# Side-chain swaps in a nanobody against a sugar ABC transporter permease

The target was a sugar ABC transporter permease from Cyanobacteriota.

Target sequence, possibly a single domain: MTDDYTIQFTFAVDDPELDDDRRLKIASKLLRELRDSDEVEKADRAEDLNPEAGSKPGFATLIGVLTAQVSIKNIKTFLAFLGDRLGDKPIELTVKVGDKEVSIKAKSRQELLESEKIAKDLLAAMGGDNG

Starting nanobody, numbered sequentially along the chain: EVQLVESGGGLVQPGGSLTLSCAASGFYVRSSYMAWYRQAPGKKRELVAYILLFGMTNYMDSVKGRFTISRDNAKNSVYLQMNSLRAEDTAVYYCAKLNDIVIKGSNNPADYWGQGTLVTVSS

This is the structural model for those sequences.
């Protein structure tokens, strides 16, 4: 039952040396691979889910930012896939479970993989609160 | 050495606007979770807004729709646009660099703070 619950991950490469064009190219390739994957239920560009992003001063640009809906049983595989594809590049990862949301700057593949625990802890907290 | 220098505070009438600025040095704003906090006299410091590495933002409920956090990576600076100001917005406002884990709805701890800039909203 809990294995079928999906968790939303929002993520992108955090490398100050990358320009927006390069970030978009990395994201486009990754999105295609995620959509072809059995381990990811749904993947989208974050900007497609927020059409006002980058349209006005003060609005965030979401260039190169992706979202993925991942079932609990696939979280470890998904995070390993991200680590393998993105290498040693730092990654911002936001984990959302219901109204709970934790954002992490993962500076290594190891820290990225440790975010599985954060996701499961958020789910446990939501389950306890929901009674 | 990490430094955060706020500016732009002042006296303003209710309904008015101010833009706060925070110049950062010793680290990249581009690669940091940045935030604004405020502290009214006799009150505890509270998180007002934060901005994530890719520009997603979060605001305390009482300022949603009135305040906008933003940043300029080229100037290594963070801003808080405050509109429709109310007397309860009177406080010292602090720019902050948060640690690498940010929890929505939490009064997240900051690694570094600025000196603060006073905003007074009064008739």

Every structure and effect described here was computed by a prediction model, not measured.

## 1. S31A and V102N

The first variant paired S31A in CDR1 with V102N in CDR3 and ranked lower than the start. Both original residues had made hydrogen bonds through their backbones, Ser31 to target Lys105 and Val102 to target Ser103. Such bonds could in principle survive a side-chain change, but the variant had no reliable pose to inspect, and neither swap could be blamed alone.

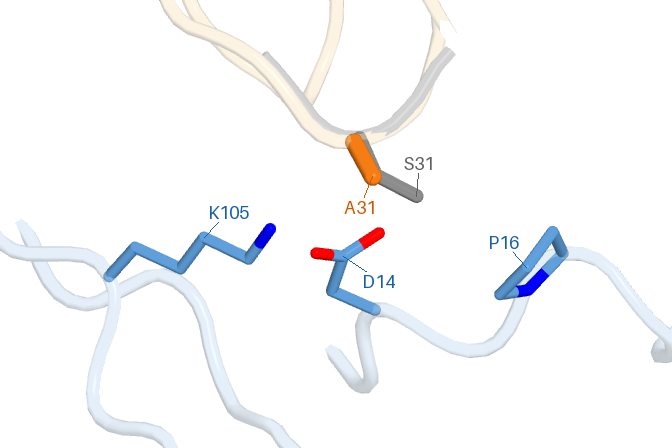
S31A near target Asp14, Pro16 and Lys105, overlaid on the earlier pose, with the old side chain gray, the new one orange and target residues blue. In every panel, a dashed line is a polar contact in that particular model; the text follows the consensus of the predictions, so the two can differ.

## 2. D100W

D100W, in CDR3, was predicted to diminish binding. Asp100 had paired its backbone with target Lys105, rested against that residue and formed a salt bridge with target Lys107. The tryptophan could not be placed with confidence, but trading a small acid for a bulky neutral ring probably wasted a favorable position beside two lysines.

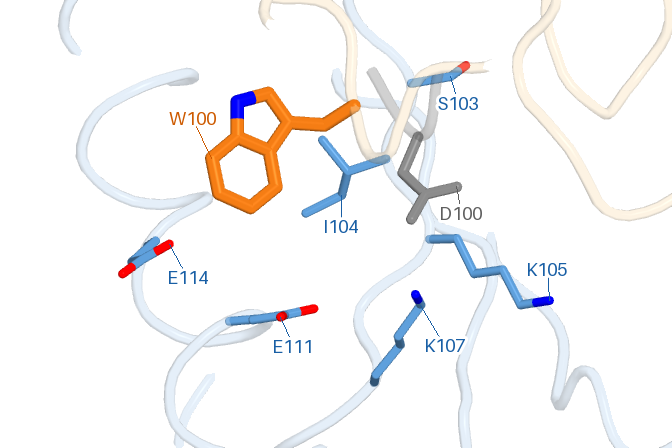
D100W with target Ser103, Ile104, Lys105 and Lys107.

## 3. Y33L

With Y33L in CDR1, the nanobody was predicted to bind more weakly. Tyr33 had lain across target Glu92, Ser103, Ile104 and Lys105, hydrogen bonding to the backbone of the last two. Leucine offers neither a broad flat ring nor a hydroxyl, which may explain the loss, although its own placement was uncertain.

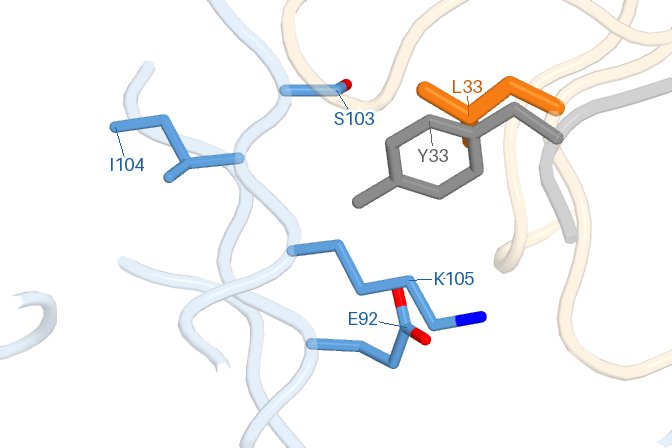
Y33L beside target Glu92, Ser103, Ile104 and Lys105.

## 4. Y33P

Another swap at that position, Y33P, was predicted to be damaging. No dependable binding mode emerged. Proline restricts the backbone and lacks an amide hydrogen, but since leucine had also fallen short, the simplest reading was that both variants missed the tyrosine's packing and hydrogen bonds.

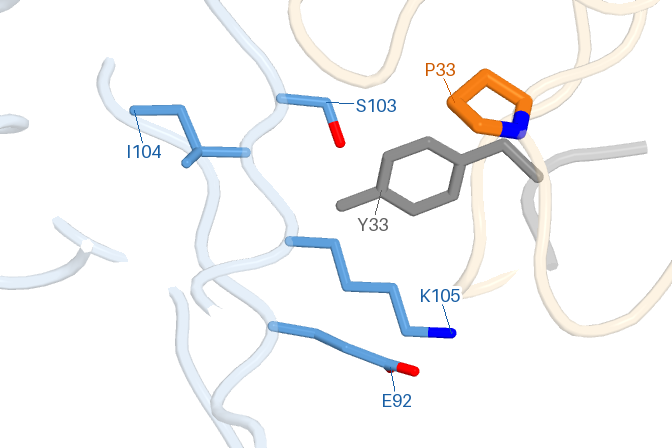
Y33P with target Glu92 and the stretch from Ser103 to Lys105.

## 5. S31T and L53K

Together, S31T in CDR1 and L53K in CDR2 were expected to reduce affinity. Leu53 had nestled against target Asp14, Glu92 and Lys105, with a backbone hydrogen bond to Glu92. A lysine might suit the two acids, but it could also repel Lys105, while threonine added a branch where Ser31 had bonded to that same target lysine. The modelled complex was too uncertain to separate these possibilities.

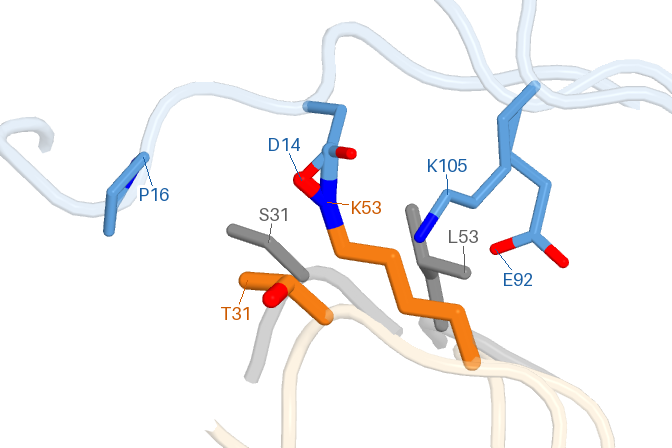
L53K and S31T among target Asp14, Pro16, Glu92 and Lys105.

## 6. K104S

The CDR3 swap K104S ranked below the starting nanobody, still the best design so far. Lys104 had engaged target Glu101 through backbone pairing, packing and a salt bridge. Serine is short and uncharged, so lost reach and charge attraction were plausible causes, though no trustworthy pose was available to check.

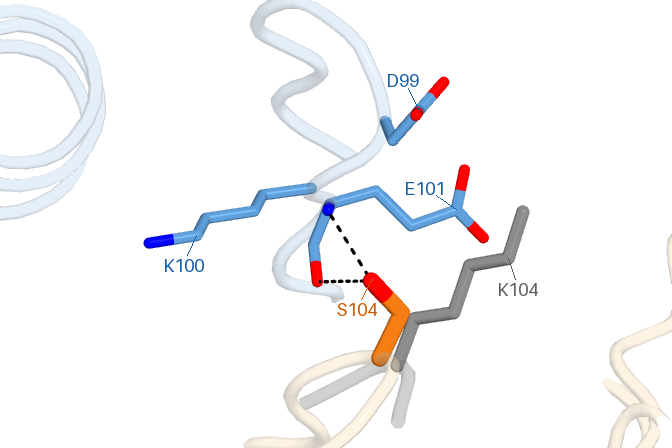
K104S near target Asp99, Lys100 and Glu101.

## 7. F54Y

F54Y, in CDR2, was predicted to boost binding and was carried forward. Phe54 had sat among target Ala12, Val13, Asp14, Arg23, Val65 and Glu92. Tyrosine kept the packing against Ala12, Val65 and Glu92, along with the backbone bond to Glu92, and added hydrogen bonds to the main chain of Val13 and Asp14. Its hydroxyl probably satisfied polar groups that phenylalanine could only cover.

Elsewhere, binder Ser70 came against target Gly58, and binder Arg30 no longer lay close to the like charge of target Arg23. Either shift may have helped.

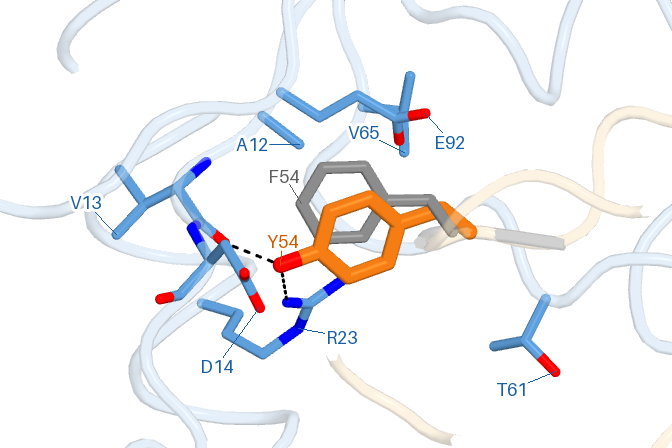
F54Y amid target Ala12, Val13, Asp14, Arg23, Val65 and Glu92.

## 8. Y54N and M56G

A variant with two CDR2 swaps, Y54N and M56G, ranked far lower than the best design so far. It removed the tyrosine that had bonded to target Val13 and Asp14, along with a methionine that only grazed target Thr10. Glycine may also have loosened the loop. No convincing complex was predicted, and this pair alone could not show which swap mattered.

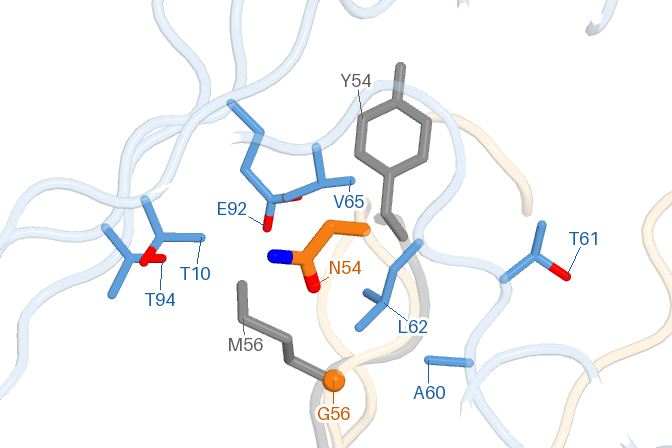
Y54N and M56G overlaid on the earlier pose, near target Thr10, Leu62, Val65 and Glu92.

## 9. S32N

S32N, in CDR1, was predicted to be tolerated, leaving the ranking about the same. Ser32 had made no consistent contact with the target, and asparagine merely brushed target Lys105, in keeping with a position at the margin of the interface. The swap was not kept, so the best design so far still carried only F54Y.

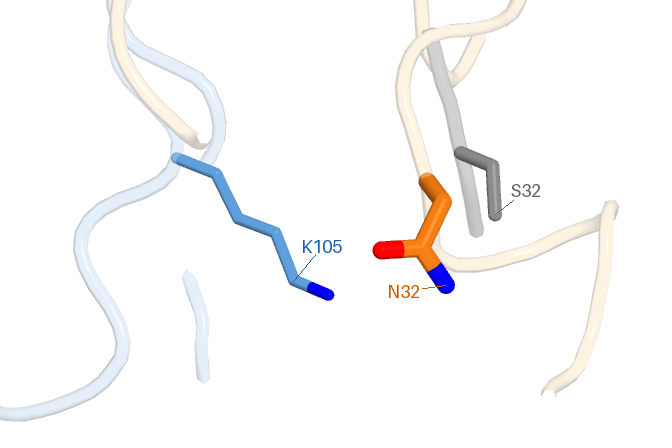
S32N next to target Lys105.

## 10. S32N and Y54N

Combining S32N with Y54N was expected to enhance affinity, and both swaps were carried forward. Asn32 again only skimmed target Lys105. Asn54 gave up the tyrosine's packing and its bonds to target Val13 and Asp14, but retained the backbone bond to Glu92 and met target Leu62. Binder Met56 also settled against Leu62, while binder Ser70 left target Gly58.

Since S32N alone had been neutral, the gain pointed to Y54N, at least alongside Asn32. The smaller residue may have let CDR2 sit closer to Leu62. That also cast suspicion on M56G in variant 8, although that variant lacked Asn32.

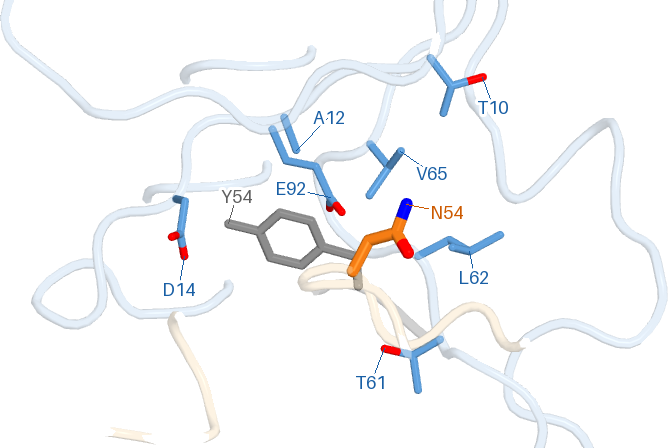
Y54N with target Ala12, Asp14, Leu62, Val65 and Glu92.

## 11. M56S

The M56S variant was predicted to bind more weakly than the new best design so far. Where Met56 had leaned on target Leu62, serine scarcely reached it. A long, flexible, nonpolar side chain is a natural partner for leucine, and shortening it probably sacrificed useful hydrophobic contact.

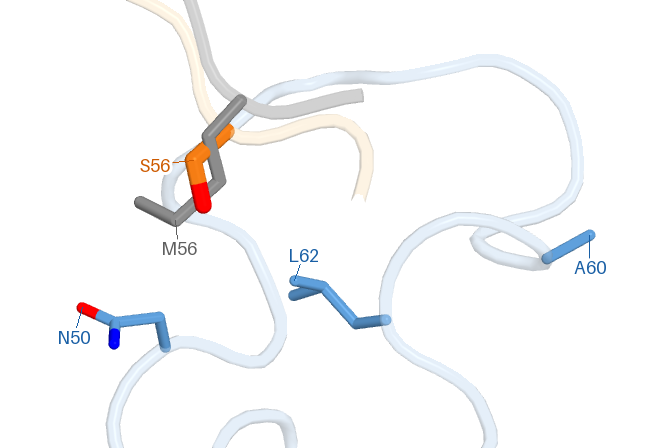
M56S near target Asn50, Ala60 and Leu62.

## 12. M56F

M56F was predicted to be severely damaging. Phenylalanine is hydrophobic too, yet this variant could not be positioned reliably on the target. Taken with the serine result, this suggested that the contact with target Leu62 depended on shape as well as nonpolar character, with methionine bending into a space that a rigid ring could not use.

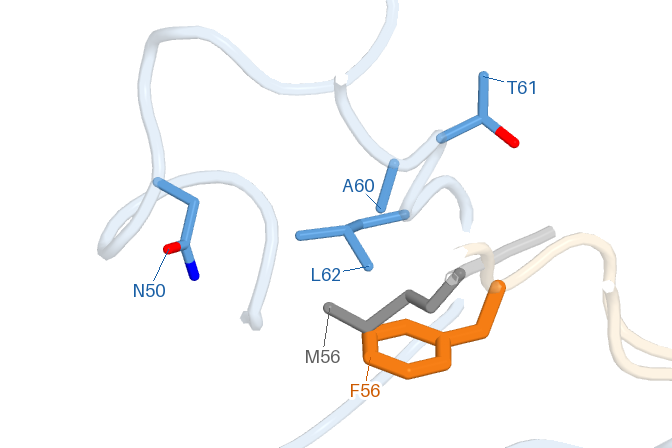
M56F beside target Asn50, Ala60, Thr61 and Leu62.

## 13. K104N

Back in CDR3, K104N was expected to reduce affinity sharply. Asparagine preserved both the backbone pairing and the packing with target Glu101, and the earlier salt bridge was already absent from the best design so far, so the contacts did not explain the drop. Both serine and asparagine removed a positive charge near target Asp99 and Glu101, however, making longer-range attraction a possible common factor.

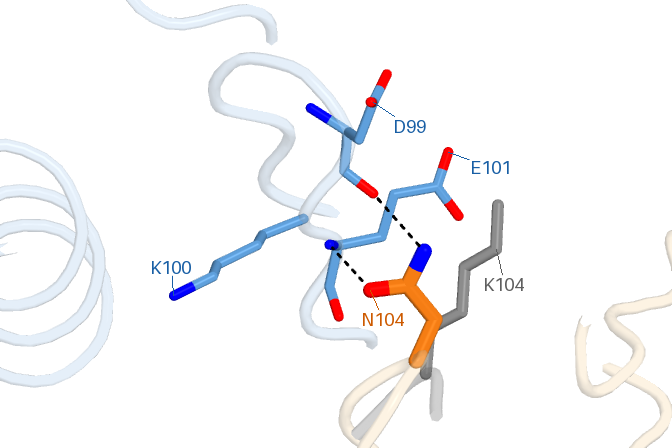
K104N alongside target Asp99, Lys100 and Glu101.

## 14. N99G

The CDR3 swap N99G was predicted to be advantageous and joined the best design so far. Neither asparagine nor glycine made a persistent contact with the target, so direct interactions could not account for the gain. Glycine allows backbone angles that other residues disfavor, and it may have eased the following stretch of CDR3 into place along the target strand.

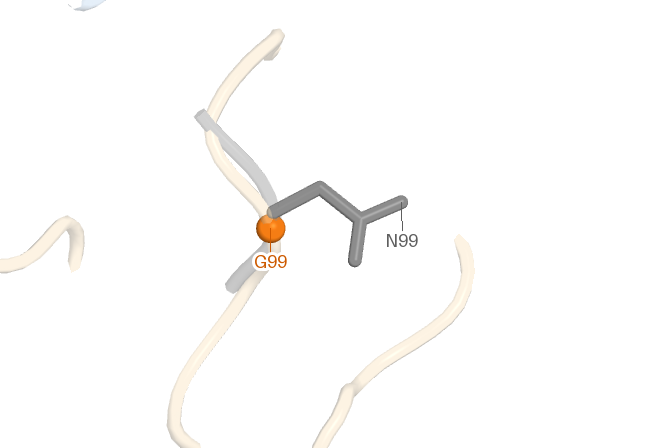
N99G, with no target residue near enough to be drawn.

## 15. V102Y

With V102Y in CDR3, the design ranked far lower. The backbone pairing with target Ser103 survived, leaving no obvious cause among the contacts. Valine's compact, branched side chain favors an extended backbone and may have fitted this segment better than a large ring. A preference for valine would also fit variant 1, although V102N was never tried alone.

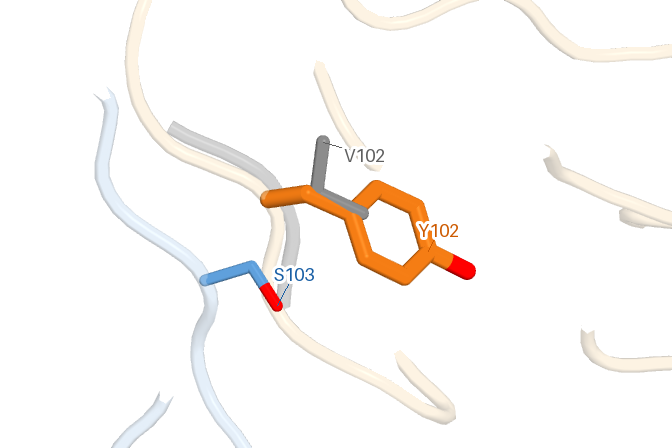
V102Y opposite target Ser103.

## 16. G55M and I101N

Pairing G55M in CDR2 with I101N in CDR3 was predicted to diminish binding greatly. Methionine made fuller contact with target Ala60 than glycine had, and Asn101 still lay against target Ile104, so no lost contact explained the result. A polar amide may have been a poor partner for that isoleucine, or CDR2 may have needed glycine's flexibility. The two effects could not be separated.

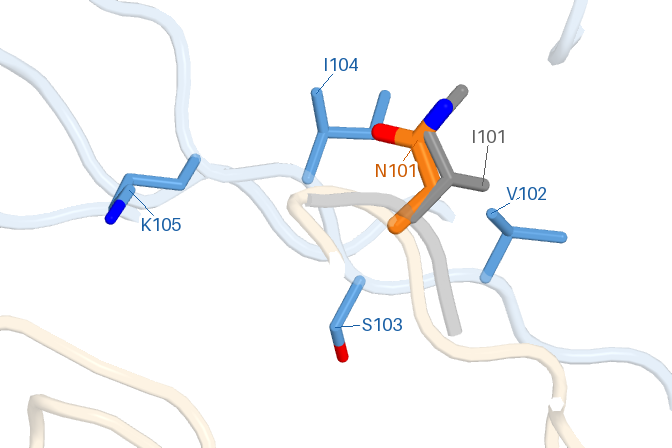
I101N along target Val102, Ser103, Ile104 and Lys105.

## The best design and what the target favors

Variant 14 ranked highest overall and was predicted to bind far more tightly than the start, with moderate confidence in its modelled interface. It differed from the start by S32N, F54N (by way of tyrosine) and N99G.

Final sequence: EVQLVESGGGLVQPGGSLTLSCAASGFYVRSNYMAWYRQAPGKKRELVAYILLNGMTNYMDSVKGRFTISRDNAKNSVYLQMNSLRAEDTAVYYCAKLGDIVIKGSNNPADYWGQGTLVTVSS

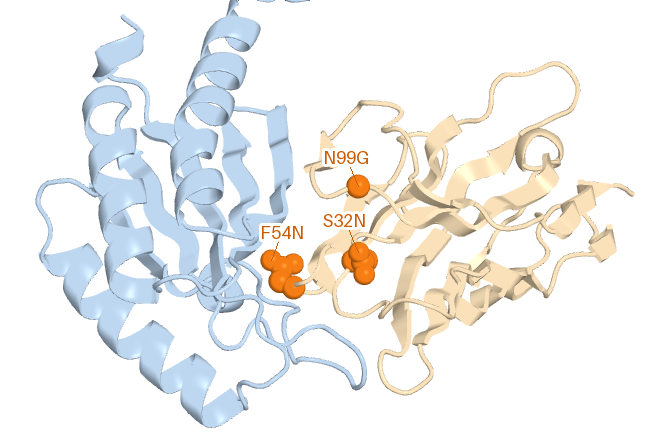
The whole final complex, with the target pale blue, the nanobody pale orange and the side chains that differ from the start as orange spheres.

The predictions favored a binder that laid CDR3 along a target strand, with the backbones of binder Asp100, Val102 and Lys104 paired to target Lys105, Ser103 and Glu101, respectively. Side chains mattered even where that pairing survived. The preferred pattern was an acid at binder position 100, which finally formed salt bridges with target Lys105 and Lys107, a compact valine at 102 and a lysine at 104. Between them, binder Ile101 and Ile103 supplied nonpolar contact with target Ile104 and Val102, and glycine was preferred just upstream at binder position 99.

In CDR1, the predictions favored tyrosine at 33, which spanned that strand and target Glu92, while position 32 accepted serine or asparagine. In CDR2, Leu53 and Asn54 held Glu92 through their backbones, and flexible Met56 covered target Leu62. Position 54 did not need a ring: tyrosine ranked above phenylalanine, and asparagine, alongside Asn32, higher still.

The swaps to avoid, on these predictions, were those that removed Tyr33, neutralized binder position 100 or 104, shortened Met56, or put an aromatic ring at binder position 56 or 102. Binder Ser31, Leu53, Gly55 and Ile101 were changed only in pairs, all of which ranked lower, so the case for keeping each was less certain.